# Side-chain swaps in a nanobody designed against YaaA

An isoleucine on a helix, flanked by charged residues, lay at the centre of the modelled site on the S4 domain-containing protein YaaA from Bacillota.

Target sequence: MNEVKISTEFIKLDSFLKWCGAASLGSEAKIYILDEMVKVNGEICTQRGKKIRQGDVVEFNGEKYKVI

Starting nanobody: QVQLVESGGGLVQAGGSLRLSCAASGSTFSGNPTGWYRQAPGKQRELVATIFSRGRLDYADSVKGRFTISRDNAKNTVYLQMNSLKPEDTAVYYCRHWVRRGGRTESYWGQGTQVTVSS

Nothing was measured; all structures and effects on binding were computed. Numbering is sequential along each chain, without an antibody scheme. Each trial modified the template, meaning the best design so far, and swaps were carried forward only where stated.

## Trial 1: R104L

Binder R104, in CDR3, hydrogen-bonded to the backbone of target N61. With R104L, the nanobody was predicted to bind just as strongly. Leucine only grazed target N61 and G62, suggesting that the hydrogen bond was dispensable.

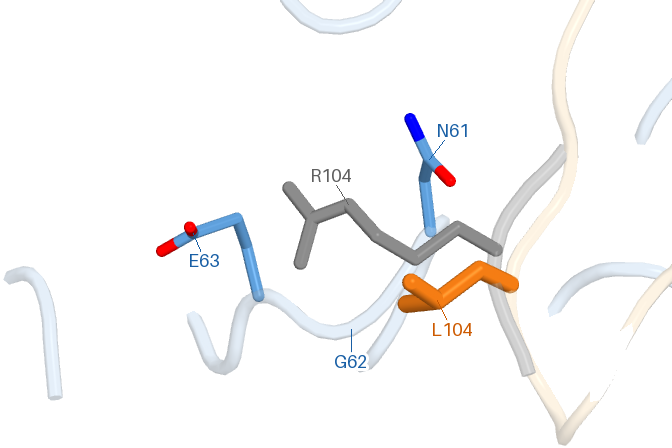
R104L beside target N61, G62 and E63, with the old side chain gray, the new one orange and target residues blue. Each close-up shows one of several predicted models, with close polar atoms joined by dashes; only those that persist from model to model count as bonds in the text.

## Trial 2: P33A/R54K

Binder P33, in CDR1, rested against target I31, D35 and M37, while R54, in CDR2, had no stable contact. The variant was modelled to bind about as tightly as the template. A33 merely brushed target I31 and D35, and K54 formed a salt bridge with target E36. The effects may have cancelled, or both may have been small.

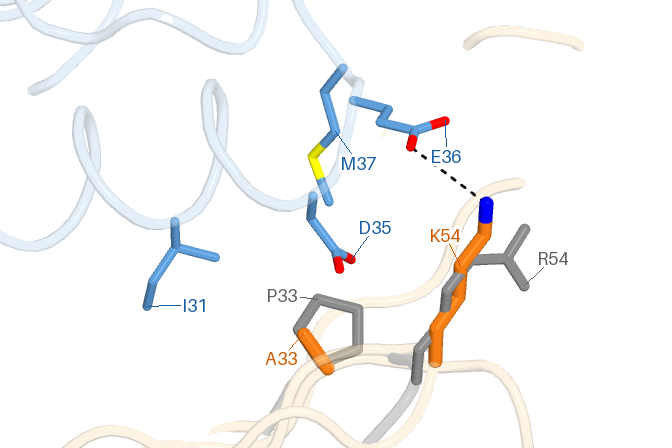
P33A/R54K with target I31, D35, E36 and M37.

## Trial 3: R54N/R101E

Neither binder R54 nor R101, in CDR3, engaged the target consistently. In the predictions, R54N/R101E performed on par with the template. The replacements also lacked lasting contacts, which probably explains why even a charge reversal was tolerated.

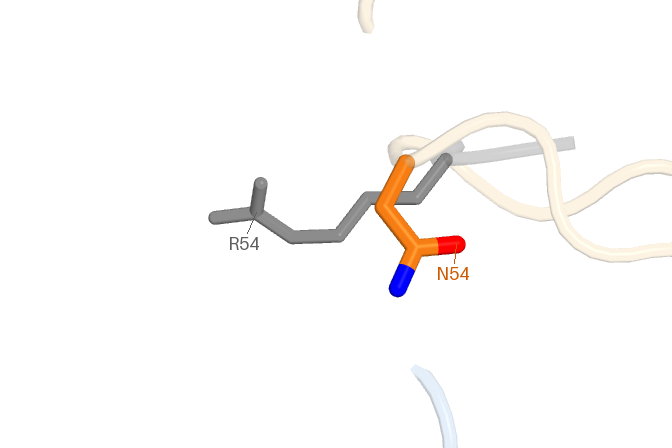
R54N, with no target residue near enough to draw.

## Trial 4: P33N/D58N

Binder P33 lay against target I31, D35 and M37, and D58, in CDR2, formed a salt bridge with target K30. With both swapped to asparagine, predicted binding was far weaker. No reliable pose emerged. A polar amide beside hydrophobic residues and a lost charge pair could both have contributed.

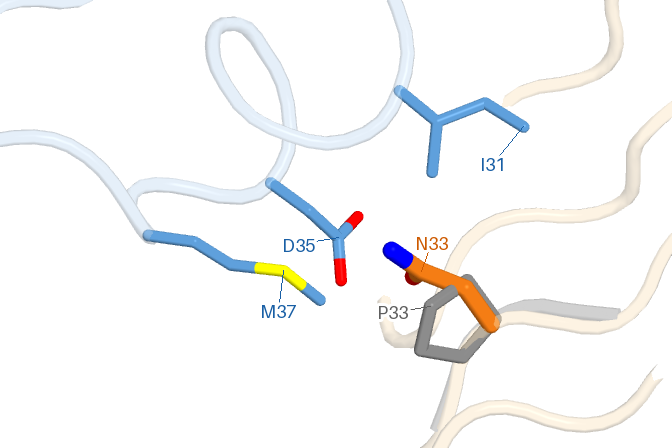
P33N, laid onto the template's pose, with target I31, D35 and M37.

## Trial 5: R104K

Lysine replaced binder R104, the hydrogen-bond donor to the backbone of target N61. The variant's computed affinity roughly matched the template's. K104 leaned on target G62, and binder R100 lost contact with target M37, apparently at little net cost.

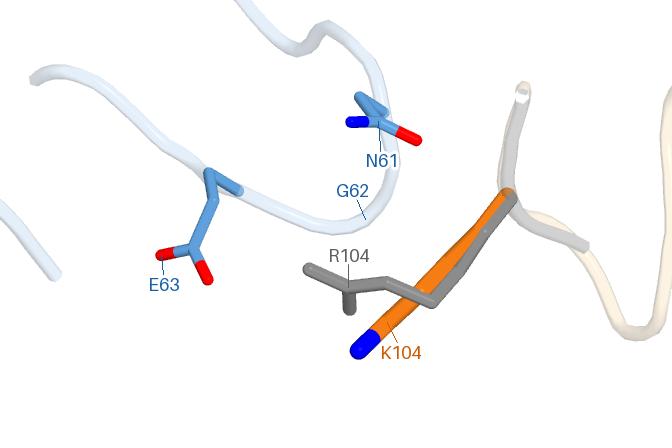
R104K with target N61, G62 and E63.

## Trial 6: R54N

Binder R54, which had no regular partner on the target, was swapped alone. R54N performed level with the template in the model. Asparagine found no partner either, so the interface seemed unaffected.

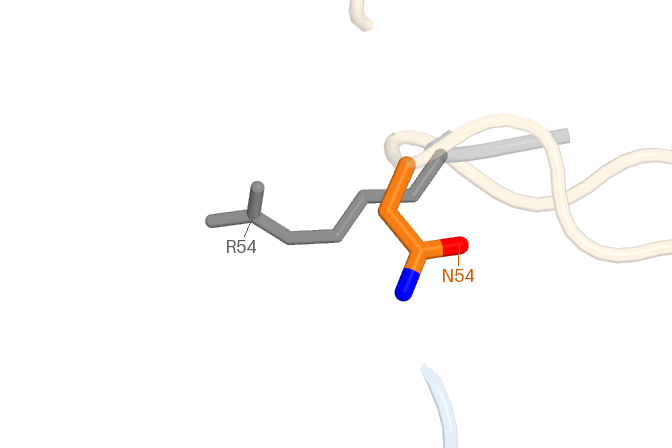
R54N, with no target residue within drawing range.

## Trial 7: R96Y

Binder R96, in CDR3, formed a salt bridge with target E28. With R96Y, the nanobody was expected to bind far less strongly. Tyrosine made no persistent contact, and its neutral, rigid ring presumably could not replace a long, positive side chain reaching toward a carboxylate.

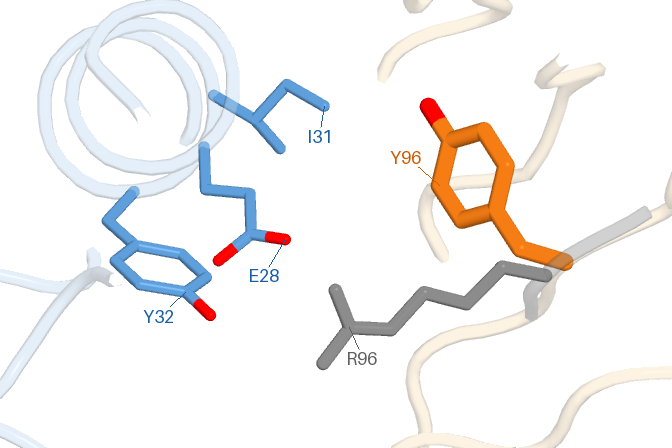
R96Y with target E28, I31 and Y32.

## Trial 8: D58N

Binder D58, the charge partner of target K30, became its neutral amide counterpart. The variant was predicted to bind less tightly than the template. N58 hydrogen-bonded to target K30, binder Y37 gained a hydrogen bond to target S27, and binder R96 settled against target E28. These contacts apparently did not compensate for the lost salt bridge.

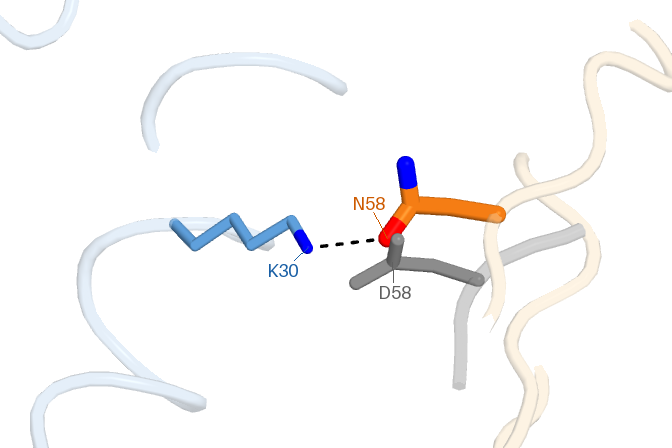
D58N with target K30.

## Trial 9: R104Y/T105V

In CDR3, binder R104 hydrogen-bonded to target N61, while T105 touched target M37 and made a backbone hydrogen bond to N61. The double swap performed better than the template in the predictions and became the new template.

Y104 lay against target N61 and G62, and V105 kept both of threonine's contacts. Binder F52 gained contact with target K30, while framework L47 lost contact with target I31. Valine, with a methyl in place of threonine's hydroxyl, may suit the methionine better, but neither swap was tested alone.

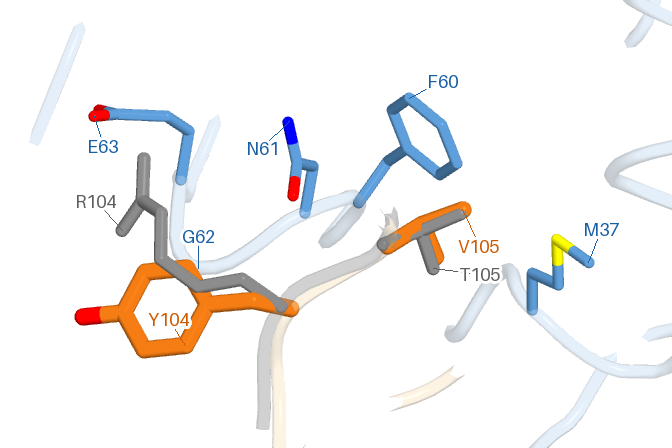
R104Y/T105V with target M37, F60, N61, G62 and E63.

## Trial 10: P33R

Arginine replaced binder P33 against target I31, D35 and M37. With this swap, modelled binding was far weaker. The nanobody could not be placed with confidence. A long, charged side chain may fit this partly hydrophobic spot poorly, despite the nearby aspartate.

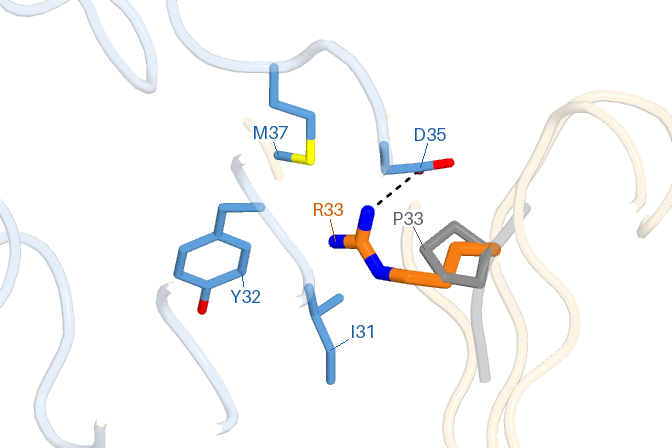
P33R with target I31, Y32, D35 and M37.

## Trial 11: T50V

Binder T50, in CDR2, touched target I31. The T50V variant was expected to bind about as tightly as the template. The similarly shaped valine kept that contact, suggesting that the hydroxyl was unnecessary. Binder Y37 lost its hydrogen bond to target E28, and binder F52 its contact with target K30.

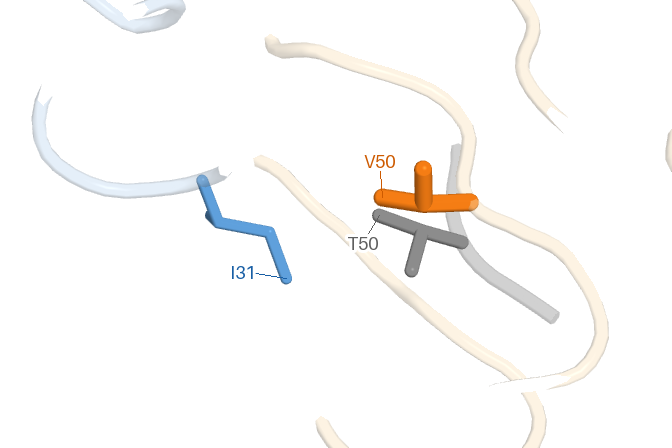
T50V with target I31.

## Trial 12: P33Y

Tyrosine replaced binder P33 beside target I31, D35 and M37. In the model, P33Y performed far worse than the template. No trustworthy pose was obtained, so crowding by the large, rigid ring is only a possible explanation.

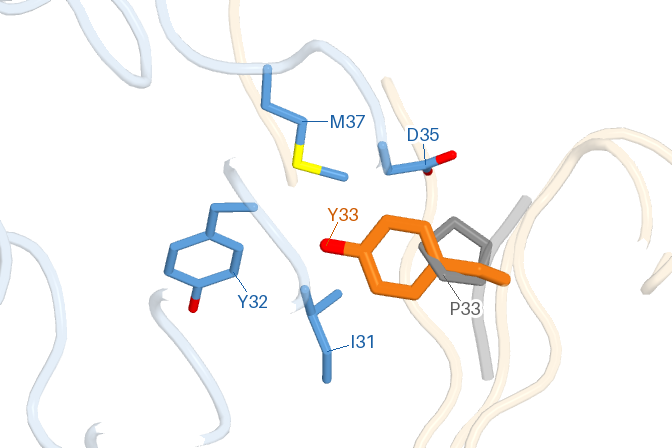
P33Y with target I31, Y32, D35 and M37.

## Trial 13: R54K/Y104M

In this template, binder R54 formed a salt bridge with target E36, and Y104 contacted target N61 and G62. With both swaps, the nanobody was predicted to bind just as strongly. K54 preserved the bridge and M104 touched only target N61, while binder Y37 and F52 lost the same contacts as in trial 11. Position 104 therefore seemed not to need a ring.

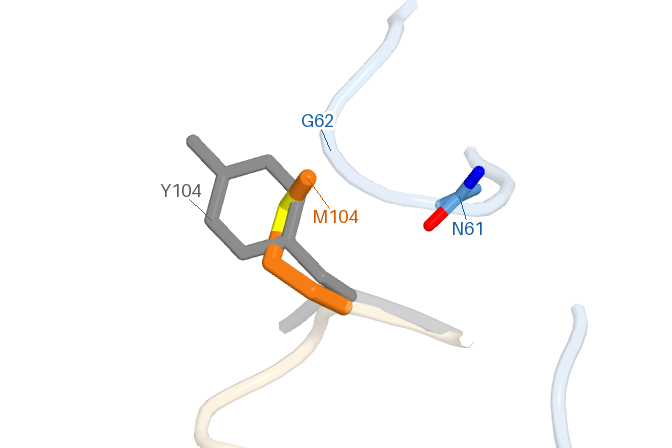
Y104M with target N61 and G62.

## Trial 14: R56G

Binder R56, in CDR2, sat close to target K30, another positive residue. The R56G variant was computed to bind more tightly than the template and was carried forward. Glycine made no stable contact, so relief of charge repulsion was the likely cause, although added backbone freedom could have helped.

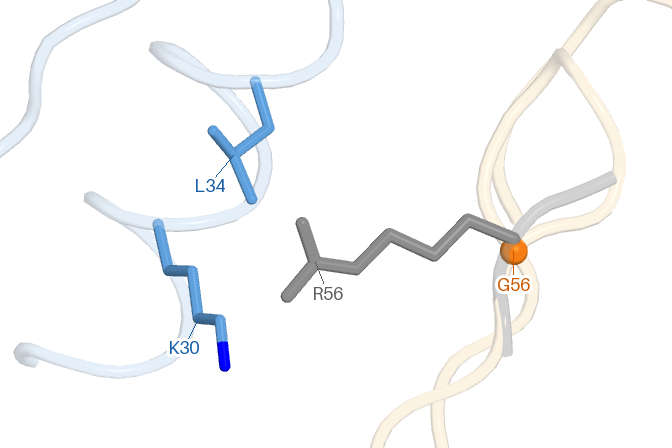
R56G with target K30 and L34.

## Trial 15: F52L

Binder F52, in CDR2, lay across target K30, I31, L34 and D35. F52L performed on par with the template in the predictions. Leucine retained all these contacts except K30, suggesting that an aliphatic side chain covered this helix face adequately.

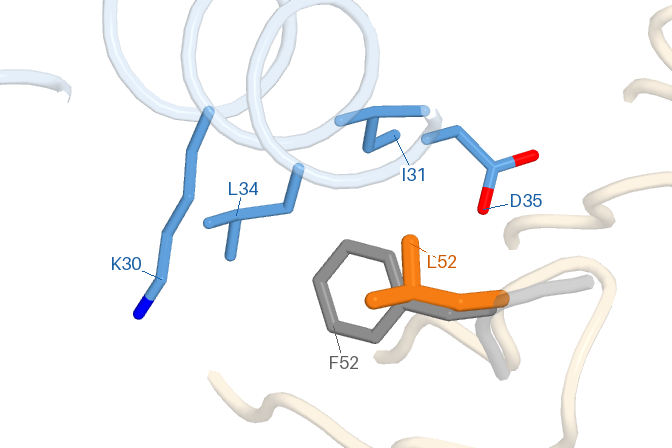
F52L with target K30, I31, L34 and D35.

## Trial 16: R54S/D58N

Binder R54 paired with target E36, while D58 rested against target K30 and formed a salt bridge with it. With R54S/D58N, the nanobody was expected to bind less strongly. S54 had no lasting contact, and N58 stayed against target K30 with a hydrogen bond. Both bridges were gone, but D58N alone had already weakened predicted binding, so the share due to R54S was unclear.

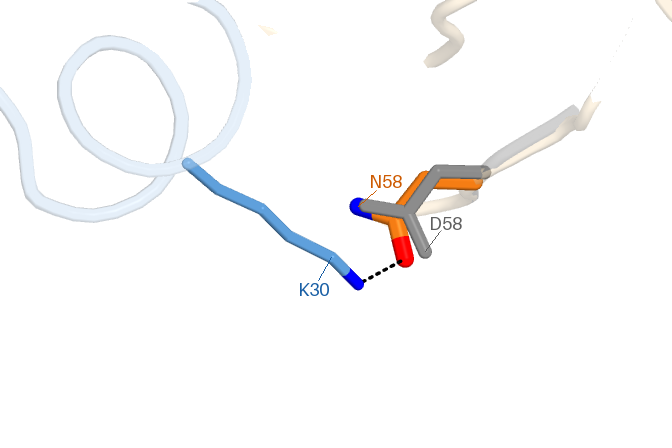
D58N with target K30.

## Trial 17: P33L

Leucine replaced binder P33, which touched target I31, D35 and M37. The variant was modelled to bind more tightly than the template and replaced it.

L33 sat against target I31 and D35. Binder R100 exchanged its contact with target M37 for a salt bridge with target D35, and binder D58 lost its packing against target K30 but kept the charge pair. Being nonpolar and smaller than arginine or tyrosine, leucine plausibly fitted better beside the isoleucine. The new bridge may also have contributed.

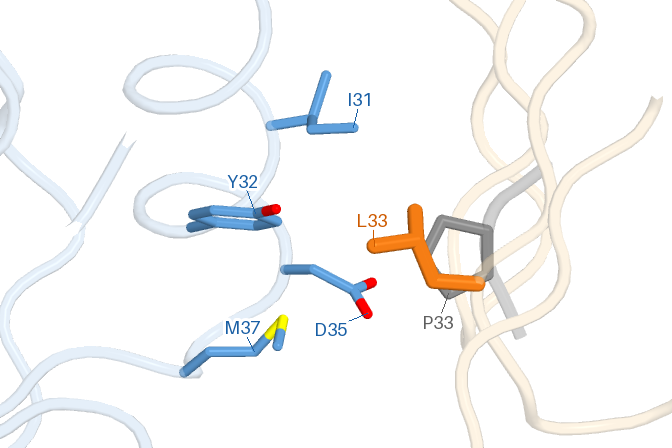
P33L with target I31, Y32, D35 and M37.

## Trial 18: F52Y/S53D

Binder F52 covered target I31, L34 and D35, and its neighbour S53 hydrogen-bonded to D35 through both backbone and side chain. In the model, the double swap performed far worse than the template. Y52 kept the ring's contacts, whereas D53 lost both hydrogen bonds and brought a negative charge near target D35, making repulsion a likely cause.

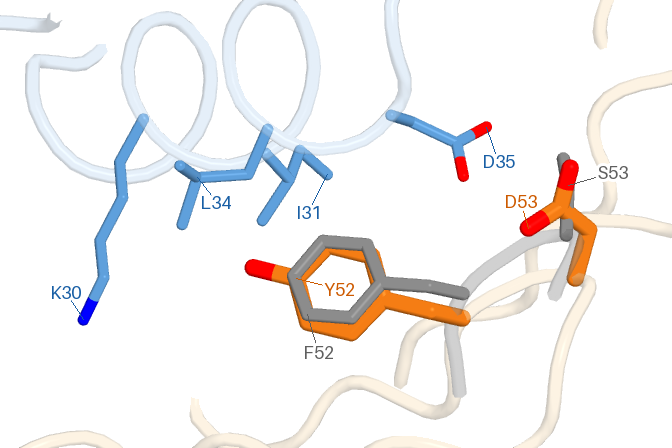
F52Y/S53D with target K30, I31, L34 and D35.

## Trial 19: F52Y

Binder F52, against target I31, L34 and D35, was swapped alone. With F52Y, predicted binding was about as strong as the template's. Tyrosine made the same contacts, which pointed to S53D as the source of the preceding loss.

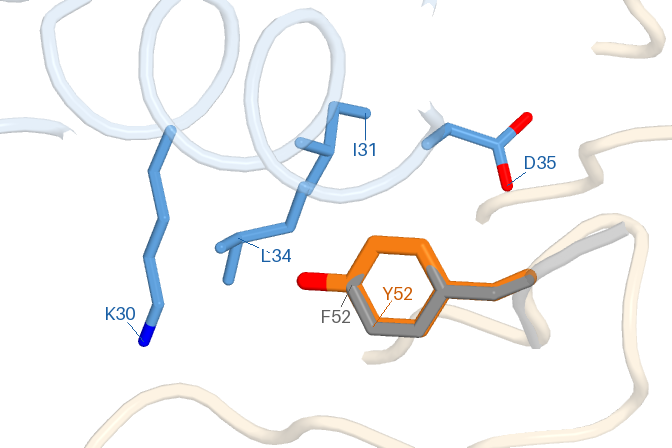
F52Y with target K30, I31, L34 and D35.

## The design carrying P33L/R56G/R104Y/T105V

The best design had a confidently modelled interface and was predicted to bind far better than the starting nanobody.

Final sequence: QVQLVESGGGLVQAGGSLRLSCAASGSTFSGNLTGWYRQAPGKQRELVATIFSRGGLDYADSVKGRFTISRDNAKNTVYLQMNSLKPEDTAVYYCRHWVRRGGYVESYWGQGTQVTVSS

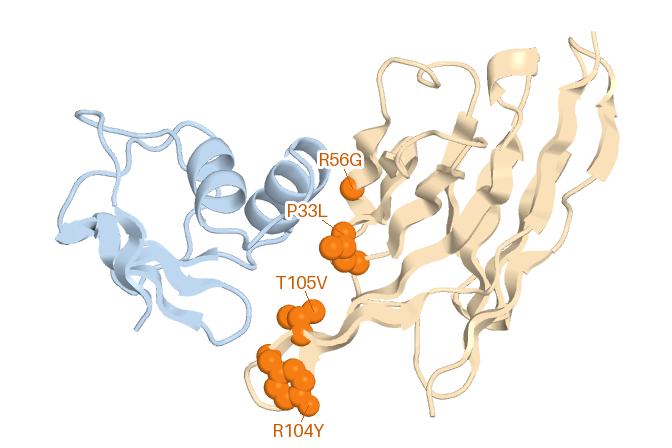
The whole final complex, with the target pale blue, the binder pale orange and side chains that differ from the start as orange spheres.

## What the predictions favor

The predictions favor a largely nonpolar cover over target I31 and its neighbours, supplied by binder L33, L47, T50, F52 and W98. Leucine did best at position 33, while position 50 also accepted valine, and 52 leucine or tyrosine. Binder V105 met target M37 and N61, and position 104 tolerated varied side chains.

Around this core, they favor complementary charges and hydrogen bonds: binder R96 opposite target E28, binder D58 opposite target K30, and the small, neutral binder S53 at target D35. Salt bridges from binder R54 to target E36 and from binder R100 to target D35 were present, but their individual value was not established.

The predictions argue against arginine, tyrosine and possibly asparagine at binder position 33, against neutralizing 58 or 96, and against placing like charges together, as with an acid at 53 or arginine at 56.